The starting design was an antibody Fv against the YchJ-like middle NTF2-like domain-containing protein from Corynebacterium. It sat mainly on the target's loops, using all three heavy-chain CDRs and a small patch of the light chain.

Target: MSNQVTACPCMTSLPFHECCQPLINFSKIAPTATALMRSRFTAFAIGNPQYLAATWHPLTRPTDLELDPALVWTRLIVHDSTQGGLLDTEGTVDFTACYEFEGSRGKHHERSHFTRVEGLWTYVNGIVT

Starting design: VH: QVQLQQSGPRLVRPSQTLSLTCAISGDSSSIRNYAWSWIRQSPSRGLEWLGRTEQYGPISNEYAVSVKSRITVNPDTSRNQFTLQLNSVTPEDTALYYCARGVPDDHITTFDYWGQGTLVTVSS VL: QSALTQPASVSGSPGQSITISCTGTSSDIGDYNYVTWYQQHPDKAPKVLLYYDNERASGVSSRFSGSKSGNTASLTISGLQAEDQADYHCSSLEDNDITVFGGGTKLTVL

Folding the sequences together gives this model.
């Protein structure tokens, strides 16, 4: 999966090194809630729990975040968002994340809520349907 | 909310160094997560961005070409402030100086909080 | 490398619409950079009016709108009011790193 010319897992059509990699490496800040959500999907897809913990709202962050290596995230579809822009402090993103688990395909649909903490967008929680 | 409070001398002689300080207060504990700029304003040139400091990741400073050889912007995260030093000033450096907070983005620059302004006169 | 060009002044009567232009180059506005507009009343710091070309900051009246075509951005104020009398500034990134401002436009409400 990791190749310097590989498309970003978050489905922006940009190369990984021009899209989510700088965010995940803490070289750049996600400017919007949607950019943060895409970077978190990529972190799930590449198995980076440190980035996920760092971008989780402190009041909702799990105390022991473990990623299941058998759960393979394959595709992201961003449907809609409300607020979450450059000067906003709250926002939501509605998305579907597709995965494979033990040979079976599945989908995770969520409307996630994001807020800025000390200027940084963070994932708070979401409504799964 | 965030407040930026400027301090420093209002009269500076030619060839000396202009030094200004911008103190950040309010819900601004995350100085590292924003860009911090100095901007000046004069009737002849309008608003003129001078430079900025960013501390997210490696410290990164950028300066306007017009002052690049004479300017330093220094962060002081422990004191929640940042400073401007402009060396070898001339009367053309007379202006109203502002500090400002920039919200980071690759394709837009937006200064959402500004200091009160300091009118600096350079004259002998 | 380049300053953004604005008219030095614009005037209008209450109730009219006016437009302020901001023209850059292919190295700033024309390089997919968004424009921010500031309003500045006398003796006050600028405040954000519009960002991302046409997004209004919190509390800004819908009478203010923005547009962009090629290297030129425009601020339109409809239903001009006395309190709109102020200086207006545009800004953009240049070379994806350096901030540039327009020369500013003084709006007079007659």

Residues are numbered sequentially along each chain, not by an antibody scheme. All structures and shifts in binding came from computation, and none was measured experimentally.

In CDR-H1, heavy Ser30, Asn33 and Tyr34 lay along target Glu118, Gly119 and Leu120. Heavy Tyr56 in CDR-H2 met target Ile29. In CDR-H3, heavy Asp105 rested on target Pro31, and heavy Asp106 formed a salt bridge with target Lys28. Heavy Val103, Thr110 and Asp112 joined light Val48, Tyr51 and Tyr52 around a hydrophobic pair, target Leu86 and Leu87.

## Variant 1

Heavy D105G, heavy T110S and light Y51W together were predicted to impair binding severely. The original side chains had contacted target Pro31, Leu86 and Leu87. The variant could not be placed reliably, so its contacts offered no explanation.

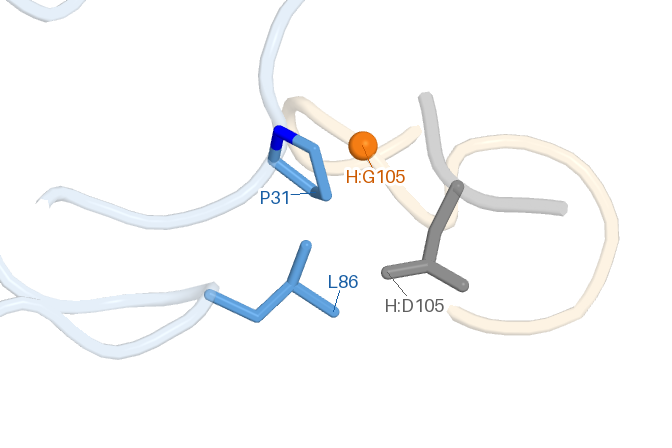
Heavy D105G overlaid on the earlier pose near target Pro31 and Leu86, with the old side chain gray, the new residue orange and the target blue. These views use one predicted model apiece and draw its polar contacts as dashes; the description keeps to bonds found in a majority of the models.

## Variant 2

With heavy Y56W alone, computed binding went down. Tyrosine had rested against target Ile29. The larger indole may have fitted poorly in this background, but the pose was too uncertain to tell.

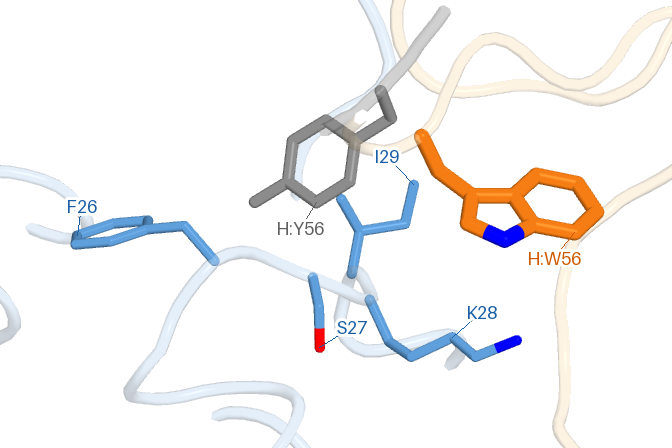
Heavy Y56W beside target Phe26, Ser27, Lys28 and Ile29.

## Variant 3

Heavy D112L sent computed binding sharply down, and no dependable pose emerged. Although the aspartate had touched target Leu87, a hydrophobic replacement did not help, perhaps because the carboxylate supported the shape of CDR-H3.

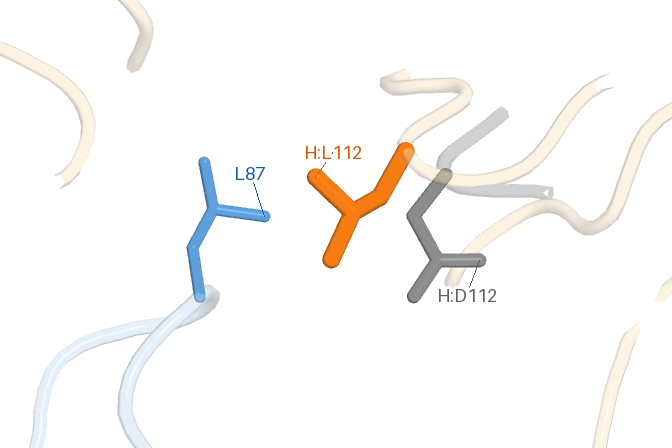
Heavy D112L near target Leu87.

## Variant 4

Heavy S28N and N33Y were predicted to improve binding, and this variant became the current lead. Heavy Ser28 had made no lasting contact, whereas asparagine reached target Arg116 and hydrogen-bonded to the backbone of Glu118 and Gly119. Heavy Tyr33 gave up the old asparagine's bond to the Glu118 backbone but spread across target Ile29, Glu118, Gly119 and Leu120. The new hydrogen bonds, the broader packing or both could explain the gain.

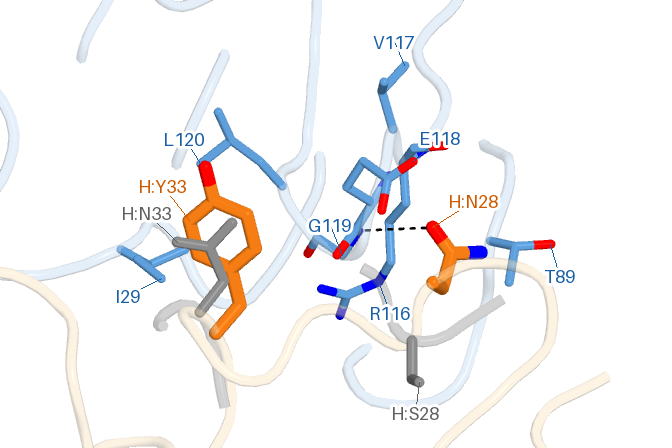
Heavy S28N and N33Y with target Ile29 and the stretch from Arg116 to Leu120.

## Variant 5

Computed binding fell far below the current lead with heavy Y33F and D112S. Phenylalanine kept the tyrosine's packing partners, while serine nearly lost the aspartate's contact with target Leu87. As in variant 3, this suggested a need for heavy Asp112, although the missing tyrosine hydroxyl may also have mattered.

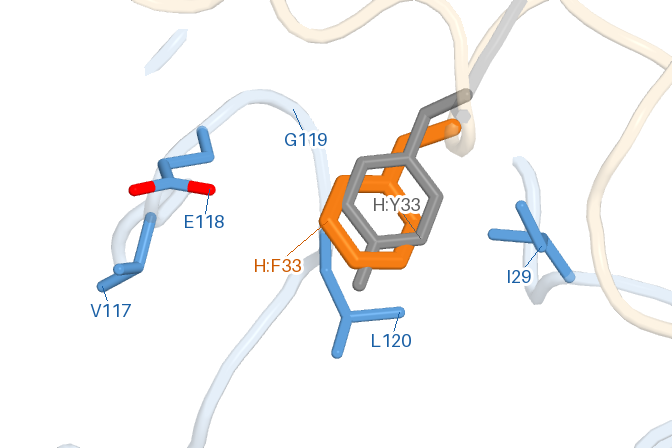
Heavy Y33F against target Ile29, Glu118, Gly119 and Leu120.

## Variant 6

Computed binding went up with heavy T110V, and the change was carried forward. Both residues lay against target Leu87. Valine replaces threonine's hydroxyl with a methyl group in the same branched shape, which probably suited the nonpolar leucine better.

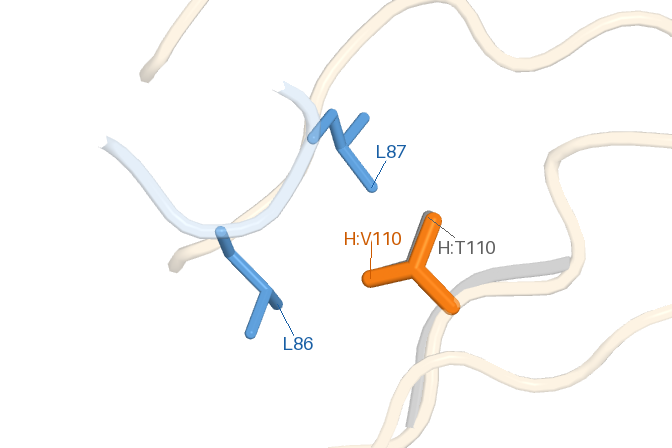
Heavy T110V beside target Leu86 and Leu87.

## Variant 7

Heavy N28S, Q55R and V110T were predicted to impair binding greatly. Serine lost the asparagine's hydrogen bonds and only grazed target Arg116, and nearby heavy Ser30 lost a backbone bond to target Glu118. Threonine still met target Leu87 but undid the preceding gain. Neither residue at heavy position 55 engaged the target consistently.

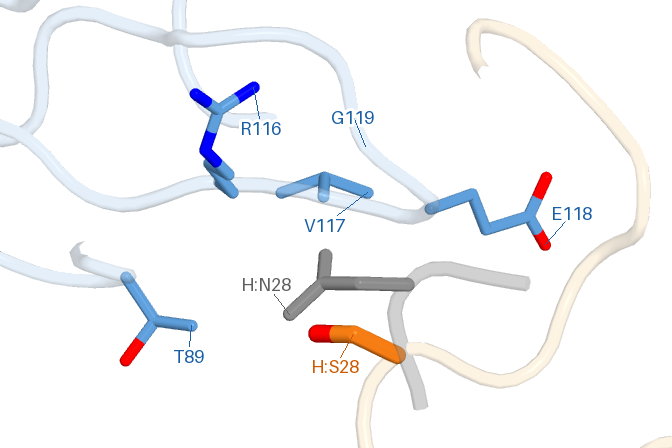
Heavy N28S near target Arg116, Glu118 and Gly119.

## Variant 8

Combining heavy Y34F, P58R and D105T lowered computed binding. Phenylalanine stayed on target Gly119 and threonine on target Pro31 and Leu86, while arginine lost the proline's faint contact with target Ser27. These small differences did not explain the decline.

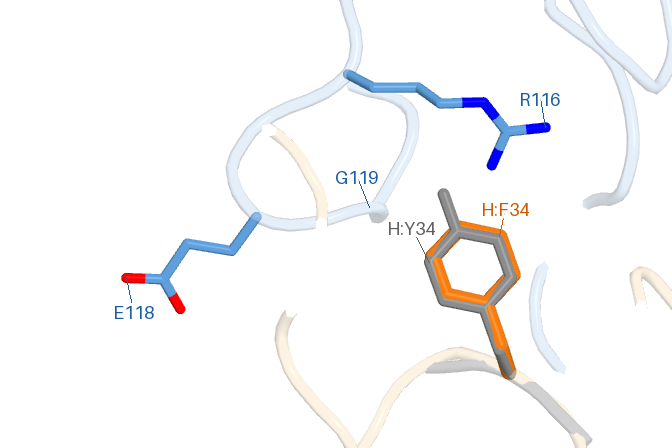
Heavy Y34F with target Arg116, Glu118 and Gly119.

## Variant 9

With heavy N28Y and S30R, computed binding dropped steeply. Tyrosine lay against target Thr89 and Arg116, without the asparagine's bonds to Glu118 and Gly119. Arginine gained a salt bridge to target Glu118 but lost the serine's backbone bond to it. The charge pair apparently could not make up for the lost hydrogen bonds.

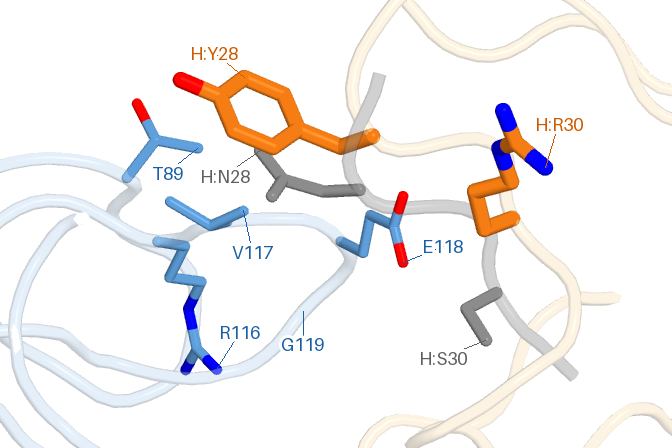
Heavy N28Y and S30R near target Thr89, Arg116, Glu118 and Gly119.

## Variant 10

Heavy S30N, Y56W and P104K were predicted to improve binding, and all three entered the current lead. Asparagine kept the backbone bond to target Glu118 and added another hydrogen bond to that residue. Heavy Tyr56 had by now covered target Phe26 through Ile29, and tryptophan exchanged Ser27 for Leu120. Lysine, like proline, only brushed target Pro31 and Leu86.

Y56W alone had lowered computed binding in variant 2, so either its new surroundings suited it or the accompanying changes outweighed a cost.

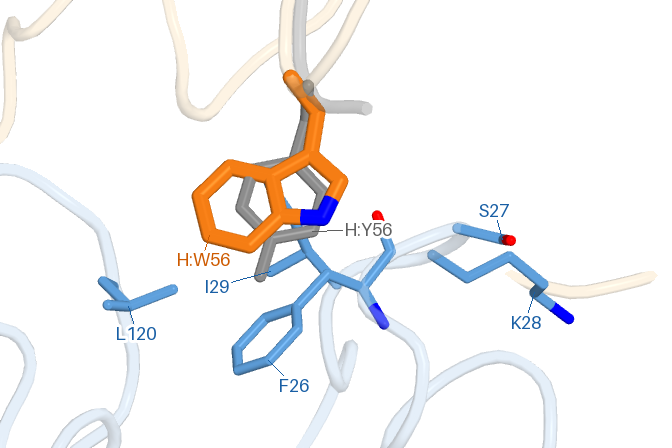
Heavy Y56W with target Phe26 through Ile29 and Leu120.

## Variant 11

Heavy R32K, heavy V103T and light Y51F left computed binding essentially unchanged and were not kept. Lysine just reached target Ile29, where arginine had made no stable contact. Threonine and phenylalanine preserved the packing on target Leu86 and Leu87, suggesting that similar shapes were tolerated there.

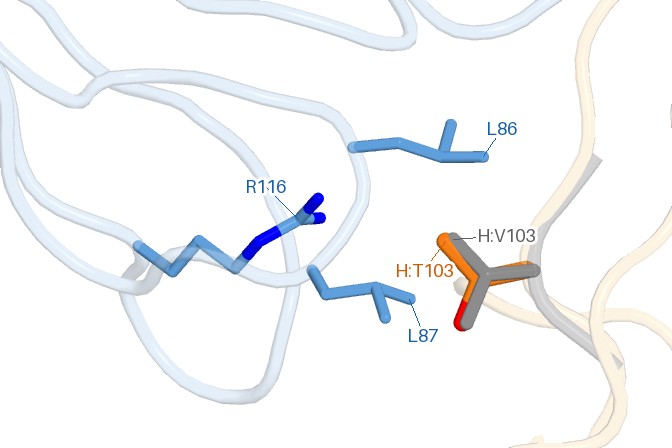
Heavy V103T near target Leu86, Leu87 and Arg116.

## Variant 12

The single change heavy S29D was predicted to impair binding strongly. Serine had only skimmed target Glu118, and aspartate held no contact. Its neighbours, heavy Asn28 and Asn30, both lost their bonds to the Glu118 backbone, and Asn28 no longer packed against target Gly119. The added negative charge may have repelled Glu118 or distorted CDR-H1.

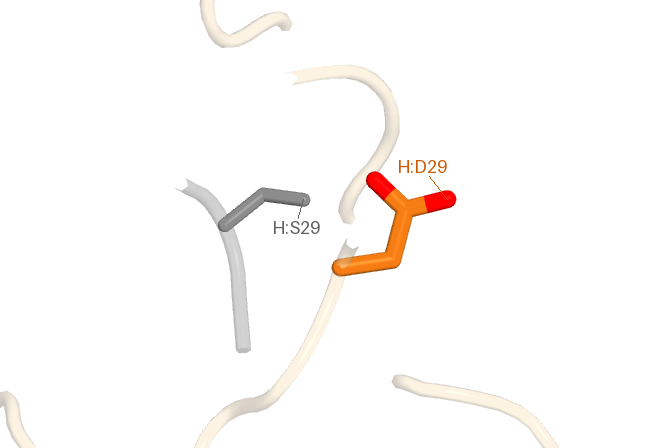
Heavy S29D with the earlier binder overlaid on the new pose and no target residue close enough to draw.

## Variant 13

Computed binding went down with heavy Y33N and W56F. Asparagine regained its bond to the target Glu118 backbone but kept only Leu120 of the tyrosine's packing partners. Phenylalanine met target Ser27 in place of Leu120. Heavy Asn28 also lost its packing on Glu118, and heavy Asn30 its backbone bond, so the larger rings may have helped seat CDR-H1.

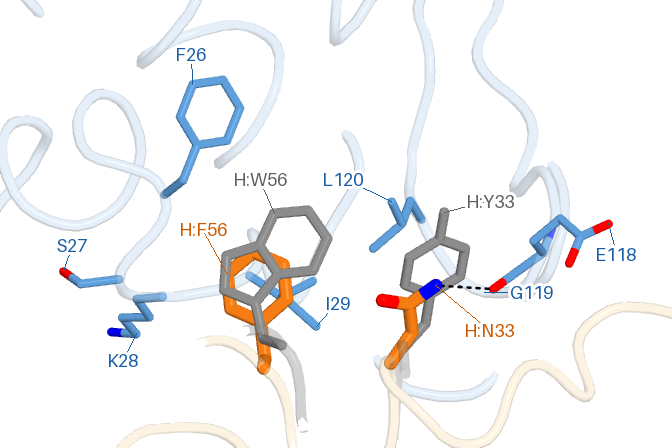
Heavy Y33N and W56F with target Phe26 through Ile29 and Glu118 through Leu120.

## Variant 14

Light Y51W and Y52F brought a large fall in computed binding. Tryptophan still covered target Leu86 and Leu87, but phenylalanine lost the tyrosine's contact with Leu86. Heavy Asn28 also lost its bond to the target Glu118 backbone, hinting that the whole Fv had shifted. Neither change was tested alone.

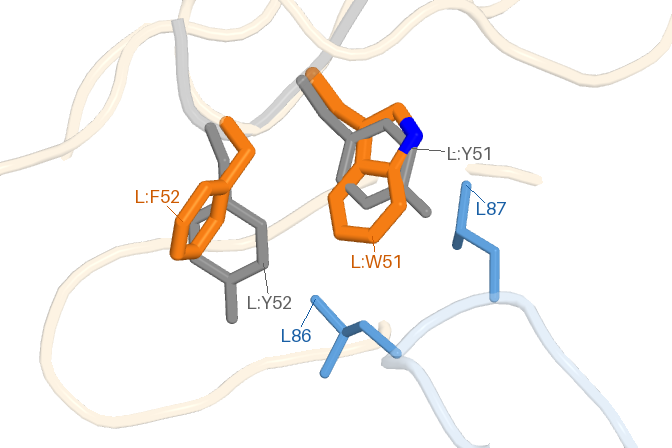
Light Y51W and Y52F beside target Leu86 and Leu87.

## Overall result

Variant 10 ranked highest, with predicted binding far above that of the starting design. It carried heavy S28N, S30N, N33Y, Y56W, P104K and T110V.

Final design: VH: QVQLQQSGPRLVRPSQTLSLTCAISGDNSNIRYYAWSWIRQSPSRGLEWLGRTEQWGPISNEYAVSVKSRITVNPDTSRNQFTLQLNSVTPEDTALYYCARGVKDDHITVFDYWGQGTLVTVSS VL: QSALTQPASVSGSPGQSITISCTGTSSDIGDYNYVTWYQQHPDKAPKVLLYYDNERASGVSSRFSGSKSGNTASLTISGLQAEDQADYHCSSLEDNDITVFGGGTKLTVL

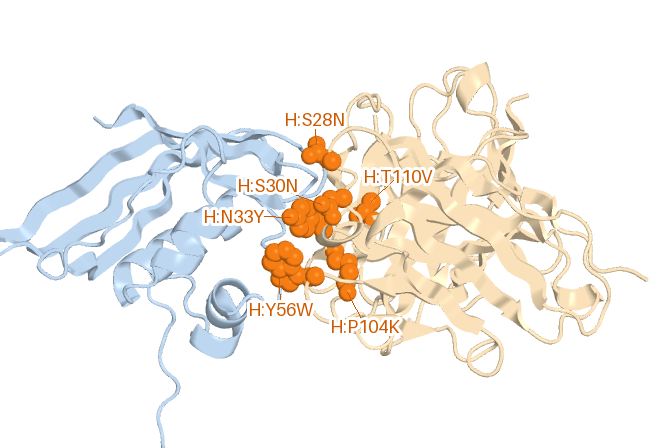
The final complex, with the target pale blue, the binder pale orange and side chains that differ from the start as orange spheres.

At target Glu118 and Gly119, the predictions favored hydrogen bonds to the backbone, supplied by asparagines at heavy positions 28 and 30. Over target Ile29 and Leu120, they favored large aromatics, heavy Tyr33 and Trp56, though tryptophan was favored only alongside other changes. Around target Leu86 and Leu87, they favored a compact nonpolar valine at heavy position 110, with heavy Asp112 and light Tyr52 retained and some room for similar shapes at heavy 103 and light 51. The salt bridge from heavy Asp106 to target Lys28 persisted but was never tested.

The predictions argued against aspartate at heavy position 29 and against replacing heavy Asp112. On the weaker evidence of combined changes, they also disfavored serine or tyrosine at heavy 28 and tryptophan at light 51.